The target was the pullulanase all-beta domain-containing protein from the Terrabacteria group, possibly a single domain of it.

Target sequence: MDLLAHAVVLTSQGIPFLYGGEELLRTKGGNHNSYNAGDSVNRIEWARKAKYREVFDYFKGLLKLRREHPAFRMTTAEQVRKQLVFLPSPKGTVAFLLVGHANGDPWDSILVAYNQTKSSQSIILPDPGRWVVVVNDKQAGTSPVKEGAFVHGDAVLPPLSVMVLFR

Starting minibinder sequence: SSKKDKKALQKAAEKQFKEFQKFIDKLEEKVDSSEDEEEFFKDLLGDFPGANPPDAILSAIWMIFIAPIILLASS

Predicted complex (target, then binder):
């Protein structure tokens, strides 16, 4: 029930997420329409700093994960119903599995978790074995993250973050 | 009647989800062919005035991870 509500809320907030930086823009100028040409110059200079590189690498990693892993490319409701399983998770979080080599994926099980809260939240892993983290708040891709890549028992999600694990 | 409307909604949601997949496929081609991250985001964000590179991450999270939940919820 909360999972369906989460899906609706996240869908409704898609446009707000696209403009997630507007609060920073409001603090600086308050009216980005009046700074259209100046906004373009500022975004180019901002993009040449370390943040632009980090965002591009993370974005590229997410797309690589999707491209290499068909589990993220299911296209029918029947297939999703068969292979997507929601997990119990704290309020303000969503967690689900893609199971059974979903859509022919080489990974047996994939866990996706999203923490919408401003505090760290823990997701209980469904199996006692080792899970491998490929997406966290700093890195995204198909390889284990540099720090905290191997987890057992539970996964600790930082505030306002996503995590993807496989086994 | 209500079963008929539910199936029609589900079919429309599946069609919309396939269109999302085609859009993401085009993004992957742009990323693969791009050697300049600044030009990539400048081109991408030009369609969405006021958007910035962190918004592109949120959009990707949405399209890859959240869209299947929407498809399931529509069924």
């Amino acid at each position: 029930m909360d999972l369906l509500a989460h899906a609706v809320v996240l869908t409704s907030q898609g446009i707000p997420f696209l403009y997630g930086g507007e609060e920073l823009l409001r603090t600086k100028g308050g009216n980005h329409n009046s700074y259209n040409a100046g906004d373009s110059v500022n975004r180019i200079e901002w993009a040449r700093k370390a943040k632009y590189r980090e965002v591009f690498d993370y974005f590229k990693g997410l797309l690589k994960l999707r491209r290499e892993h068909p589990a993220f490319r299911m296209t029918t409701a029947e297939q999703v119903r068969k292979q997507l399983v929601f997990l119990p998770s704290p309020k303000g979080t969503v967690a689900f599995l893609l199971v059974g080599h979903a859509n022919g994926d080489p990974w047996d099980s994939i866990l996706v978790a999203y923490n919408q809260t401003k505090s760290s939240q823990s997701i209980i892993l469904p199996d006692p074995g080792r899970w491998v983290v490929v997406v966290n708040d700093k890195q995204a891709g198909t390889s284990p993250v540099k720090e905290g890549a191997f987890v057992h028992g539970d996964a600790v999600l930082p505030p306002l973050s996503v995590m993807v694990l496989f086994r | 009647s209500s079963k008929k409307d539910k199936k029609a909604l589900q079919k429309a949601a599946e069609k919309q989800f396939k269109e999302f997949q085609k859009f993401i496929d085009k993004l992957e081609e742009k990323v693969d062919s791009s050697e300049d991250e600044e030009e990539f985001f400048k081109d991408l964000l030009g369609d969405f005035p006021g958007a910035n590179p962190p918004d592109a991450i949120l959009s990707a999270i949405w399209m890859i991870f959240i869209a299947p939940i929407i498809l399931l919820a529509s069924s």

All structures and binding changes described here were computed, and none was observed experimentally.

## Mutant 1: L58R

L58R ranked better than the starting design and was kept. In the binder's third helix, L58 had rested against target F17, whereas the arginine found no lasting partner. The binder repositioned and its P68 reached target V80, so the benefit may have been indirect.

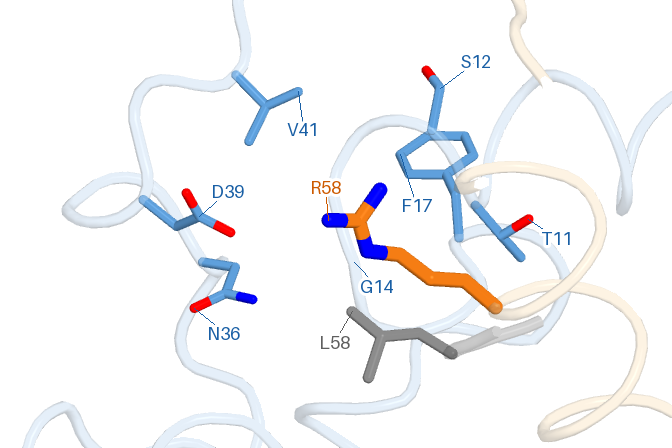
L58R near target T11, F17 and D39, with the old side chain gray, the new one orange and target residues blue. Only one of the repeated predictions is pictured each time, with dashes for its possible hydrogen bonds; the text counts only contacts that most of the models share.

## Mutant 2: V31L+I69V

V31L+I69V came out behind the best design so far in the prediction. In the first helix, L31 kept target F56, K60 and L63 but lost F59, while V69 in the third retained target F86 and F96. The binder moved, and its L71 left target T76 and A77. Neither mutation could be blamed individually.

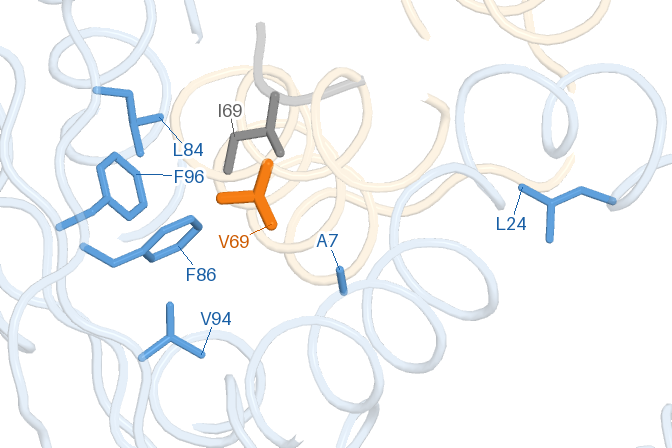
I69V with target L84, F86 and F96.

## Mutant 3: E37P

Predicted binding improved with E37P, which was carried forward. The proline gave up a salt bridge to target R53 but still lay against Y52, R53 and F56 as the binder shifted. Proline is often tolerated near the start of a helix, here the second, and may have stiffened it.

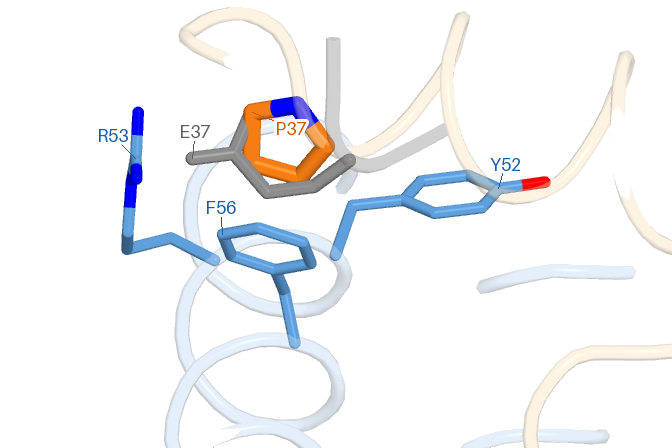
E37P beside target Y52, R53 and F56.

## Mutant 4: V31H

V31H ranked worse. Histidine kept valine's contacts with target F56, F59, K60 and L63 and added a hydrogen bond to the F56 backbone. However, the binder shifted, separating its A56 from target F59 and its S75 from target R81. This largely nonpolar site probably suited a smaller side chain.

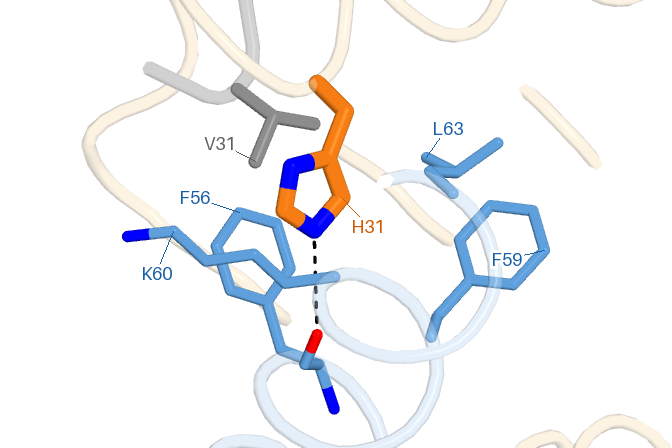
V31H among target F56, F59, K60 and L63.

## Mutant 5: S34L

S34L was expected to be a much weaker binder. Both serine and leucine only grazed target F56 from the binder's loop, so local contacts did not explain the drop. The binder resettled, gaining some third-helix contacts but losing others, along with a hydrogen bond between its Q21 and target R66.

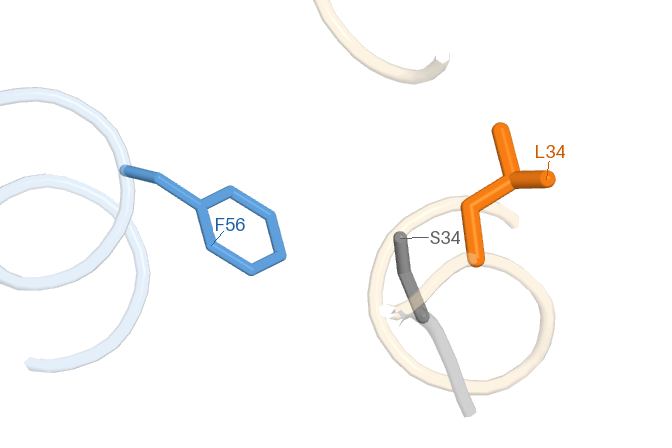
S34L near target F56.

## Mutant 6: E38D

E38D reduced predicted binding. This second-helix residue still touched target Y52, but its salt bridge to target R48 disappeared and the binder moved. Aspartate carries the same charge on a shorter side chain, which probably could not span the gap.

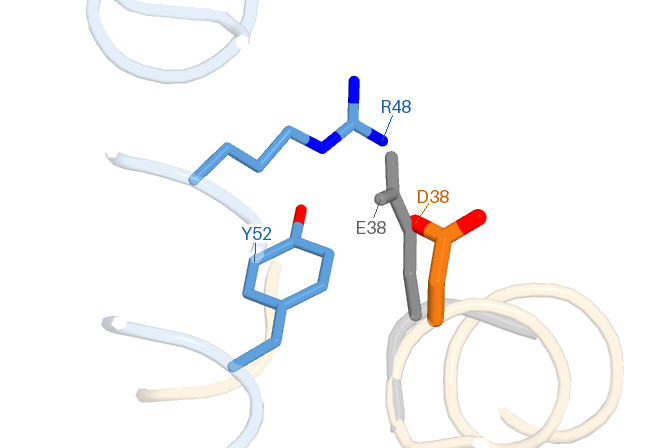
E38D with target R48 and Y52, the old binder superposed on the new pose.

## Mutant 7: I24T

I24T left predicted binding essentially unchanged and was not adopted. Threonine lay against target R66 as isoleucine had, suggesting that this first-helix position tolerated a smaller, more polar residue.

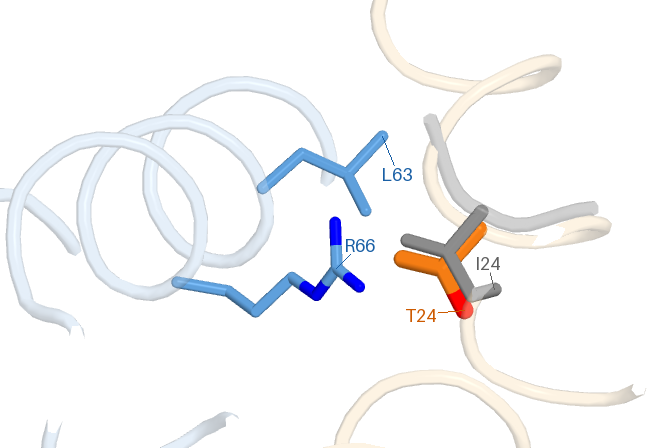
I24T beside target L63 and R66.

## Mutant 8: Q10E+W62F+I66V

Q10E+W62F+I66V came out ahead in the prediction and became the best design so far. In the first helix, E10 kept target A77 and added a salt bridge to R81. In the third, F62 preserved tryptophan's contact with target T11, and V66 exchanged target Y114 for A7 and T11. Binder P54 also reached target L25. The new charge pair and smaller side chains were both plausible contributors, but were not tested separately.

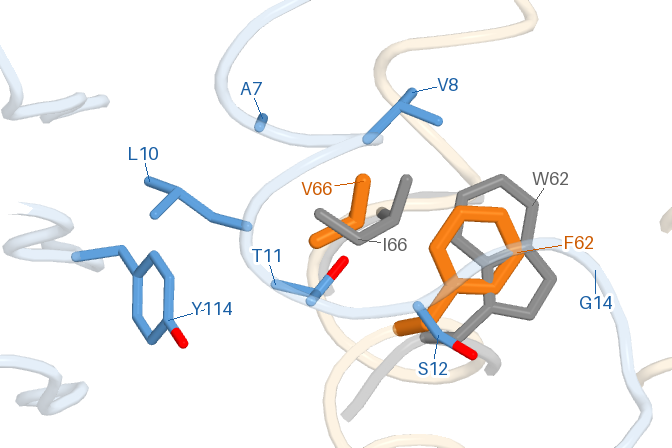
W62F and I66V near target A7, T11 and Y114.

## Mutant 9: L44K+I69E

By the model, L44K+I69E was far less likely to bind. In the second helix, lysine lost leucine's faint contact with target F59. E69 left target F86 and F96 for L84, and the binder shifted. Placing a carboxylate among these nonpolar strand residues was probably costly, although L44K may have contributed.

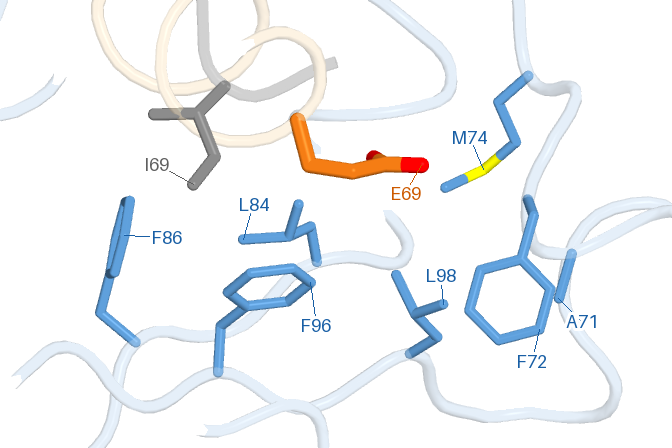
I69E with target L84, F86 and F96.

## Mutant 10: I70M

I70M ranked about level with the best design so far and was set aside. This third-helix isoleucine had only brushed target L4, and methionine had no persistent partner. Contacts of binder F62 with target T11 and binder S75 with target R81 lapsed without evident cost.

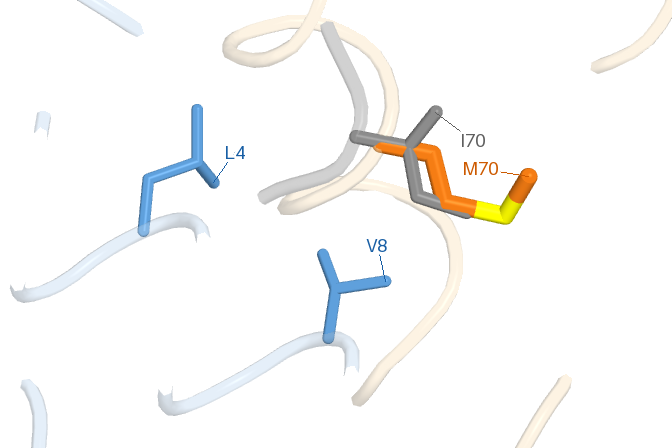
I70M near target L4 and V8.

## Mutant 11: L45R

Predicted binding fell with L45R. The second-helix leucine had made no regular contact with the target, and arginine merely skimmed target Y52. The cost may have come from the binder's displacement, which pulled its F41 off target F59 and its P53 and P54 off target L25.

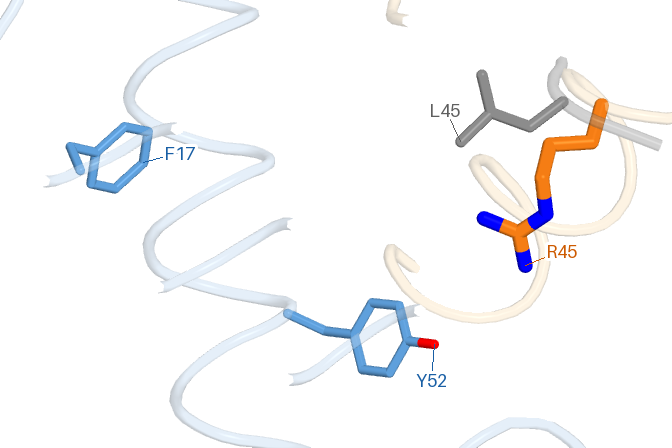
L45R near target F17 and Y52.

## Mutant 12: I24L+I69V

I24L+I69V ranked better, and both mutations were retained. L24 stayed against target R66, while V69 added target L10 to F86 and F96. Binder R58 now formed a salt bridge with target E22, binder V66 reached target L10, and binder I61 traded target V162 for L62. The smaller valine may have let the third helix seat more closely. However, I69V had also appeared in the lower-ranked mutant 2, so any benefit could depend on the surrounding sequence.

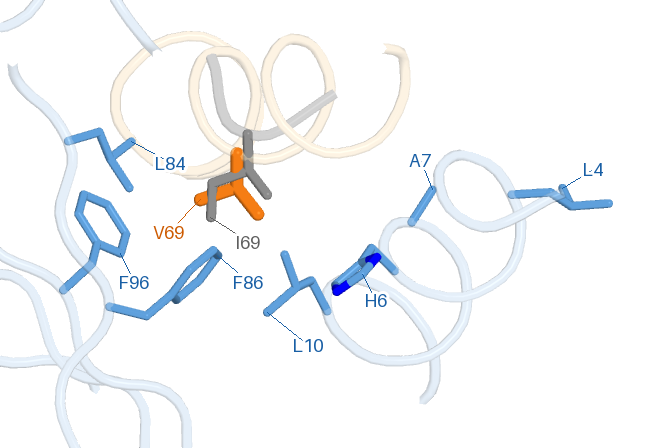
I69V among target L10, F86 and F96.

## Mutant 13: F23K+I64M+V69I

F23K+I64M+V69I came out far behind in the prediction. Position 23, in the first helix, had no stable target partner before or after. In the third helix, M64 exchanged target F72 for L65, and I69 lost target L10. Binder N52 and V66 also left target R26 and Y114, respectively. Poorer nonpolar packing was a possible cause, but no mutation was isolated.

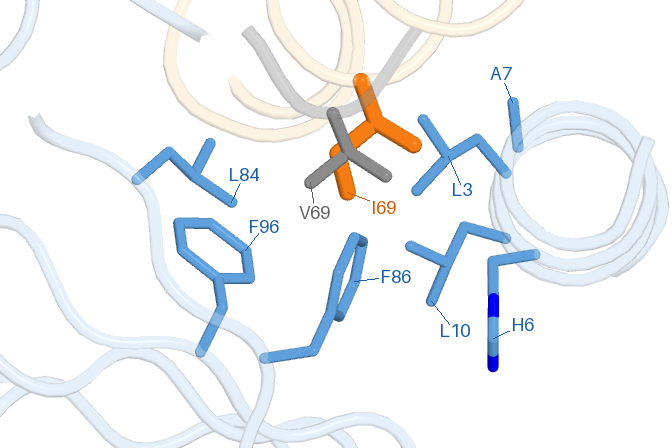
V69I with target L10, F86 and F96.

## Mutant 14: P53L

P53L was expected to be a weaker binder. At the start of the third helix, leucine kept target L25 and Y52 and added V55. Nearby binder residues N52, P54 and A56 nevertheless lost target R26, L25 and F59, respectively. The rigid proline may have held these neighbors in place.

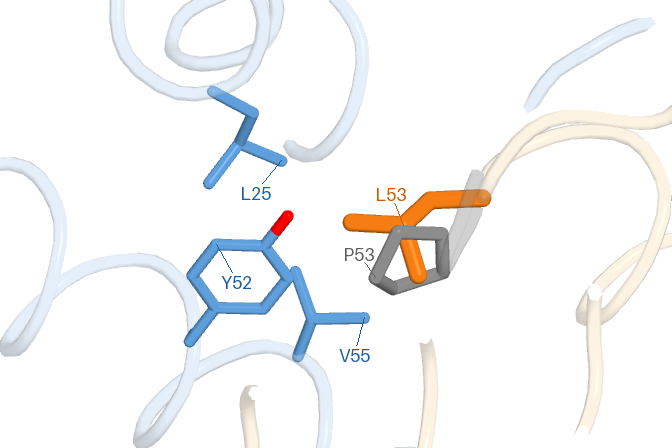
P53L beside target L25, Y52 and V55.

## Mutant 15: V31H+P53L+V69I

V31H+P53L+V69I ranked far worse. H31 retained only a glancing contact with target K60, L53 left target L25 for W46 and V55, and I69 exchanged target L10 for A7. The binder repositioned, with its P54 losing target E22 and L25. V31H and P53L had each been unfavorable alone, so their costs may have accumulated.

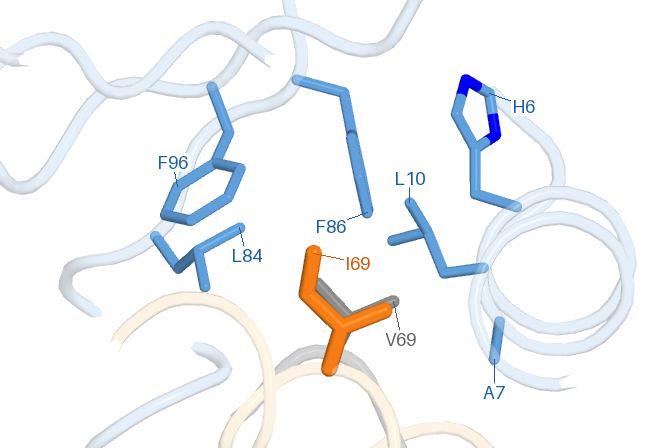
V69I near target A7, L10, F86 and F96, the old binder superposed on the new pose.

## Mutant 16: I64M+V69I

With I64M+V69I, predicted binding was reduced. M64 lost target F72 and I69 lost target L10, while binder I61, F65 and V66 parted from target L62, L65 and L10, respectively. The third helix apparently fitted less snugly. The drop was smaller than in mutant 13, suggesting that F23K had carried its own cost, perhaps within the binder's fold.

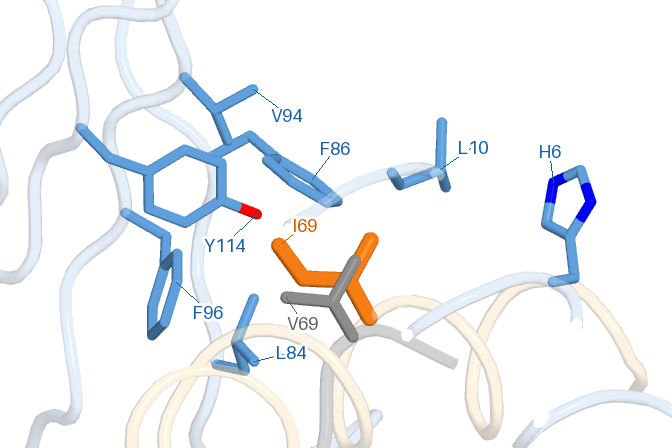
V69I with target L10, F86, F96 and Y114.

## Mutant 17: L27I+V31H+F41I

L27I+V31H+F41I was much less likely to bind, by the model. In the first helix, I27 lost target F59 and only grazed L63, and H31 replaced its packing with a backbone hydrogen bond involving target K60. In the second, I41 kept target Y52 and V55 but lost F56 and F59. The binder shifted, and uncovering these aromatic target residues probably contributed to the decline.

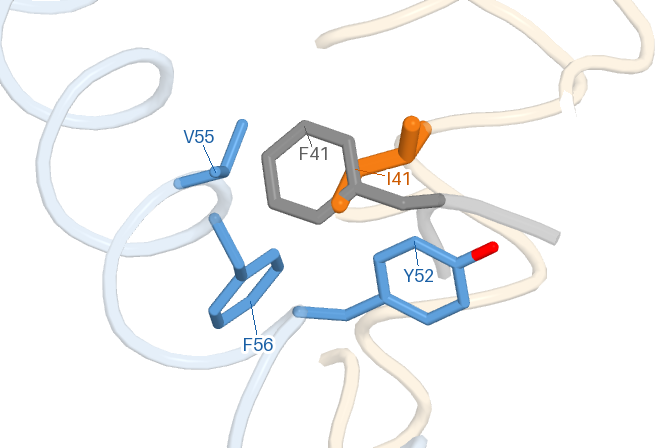
F41I with target Y52, V55 and F56, the old binder superposed on the new pose.

## Mutant 18: L27I

L27I alone made no appreciable difference to predicted binding and was not kept. Isoleucine held target F59 but lost L63, and some third-helix contacts with target L10 and L62 lapsed. This tolerance pointed toward V31H and F41I as the likelier causes of the decline in mutant 17.

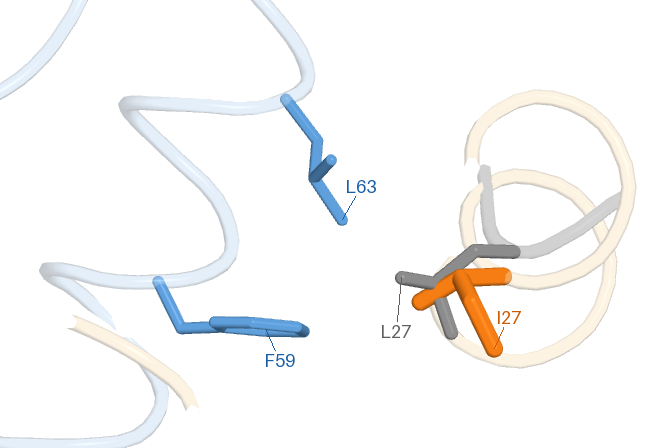
L27I beside target F59 and L63.

## Final design and target preferences

Mutant 12 was the best design overall, ranking far better than the start with a confidently predicted interface. It carried Q10E+I24L+E37P+L58R+W62F+I66V+I69V.

Final sequence: SSKKDKKALEKAAEKQFKEFQKFLDKLEEKVDSSEDPEEFFKDLLGDFPGANPPDAIRSAIFMIFVAPVILLASS

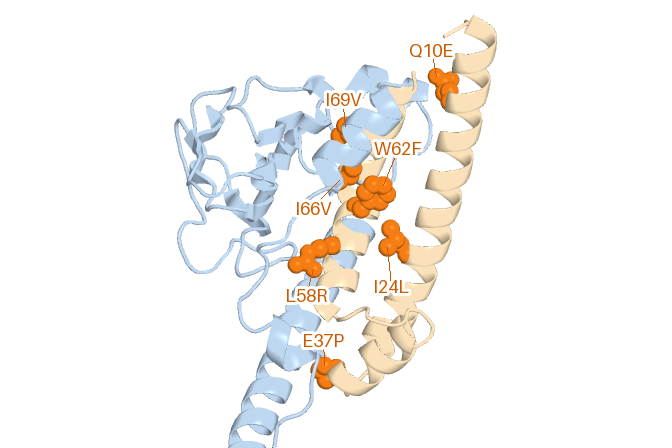
The final complex, with the target pale blue, the binder pale orange and side chains that differ from the start as orange spheres.

The predictions favored nonpolar side chains over two target surfaces. Binder L27, V31, F40 and F41 covered the helical face bearing target F56, F59 and L63, with compact valine preferred at 31. Binder I61, I64, F65, V66 and V69 covered the patch formed by target L10, L62, F72, F86, F96 and Y114. Prolines were favored at binder positions 37 and 53, beside target Y52.

Around this core, binder acids paired with target arginines: E10 with R81, D25 and E28 with R66, D32 with R67, and E38 with R48, where glutamate's length appeared to matter. Binder R58 paired with target E22. Binder positions 24, 27 and 70 tolerated the single mutations tried.

The predictions disfavored histidine at binder position 31, aspartate at 38 and leucine at 53. Charge at 23, 44 or 69, methionine at 64 and isoleucine at 41 fared poorly, though only in combinations. S34L and L45R showed that even positions with little target contact could carry a predicted cost.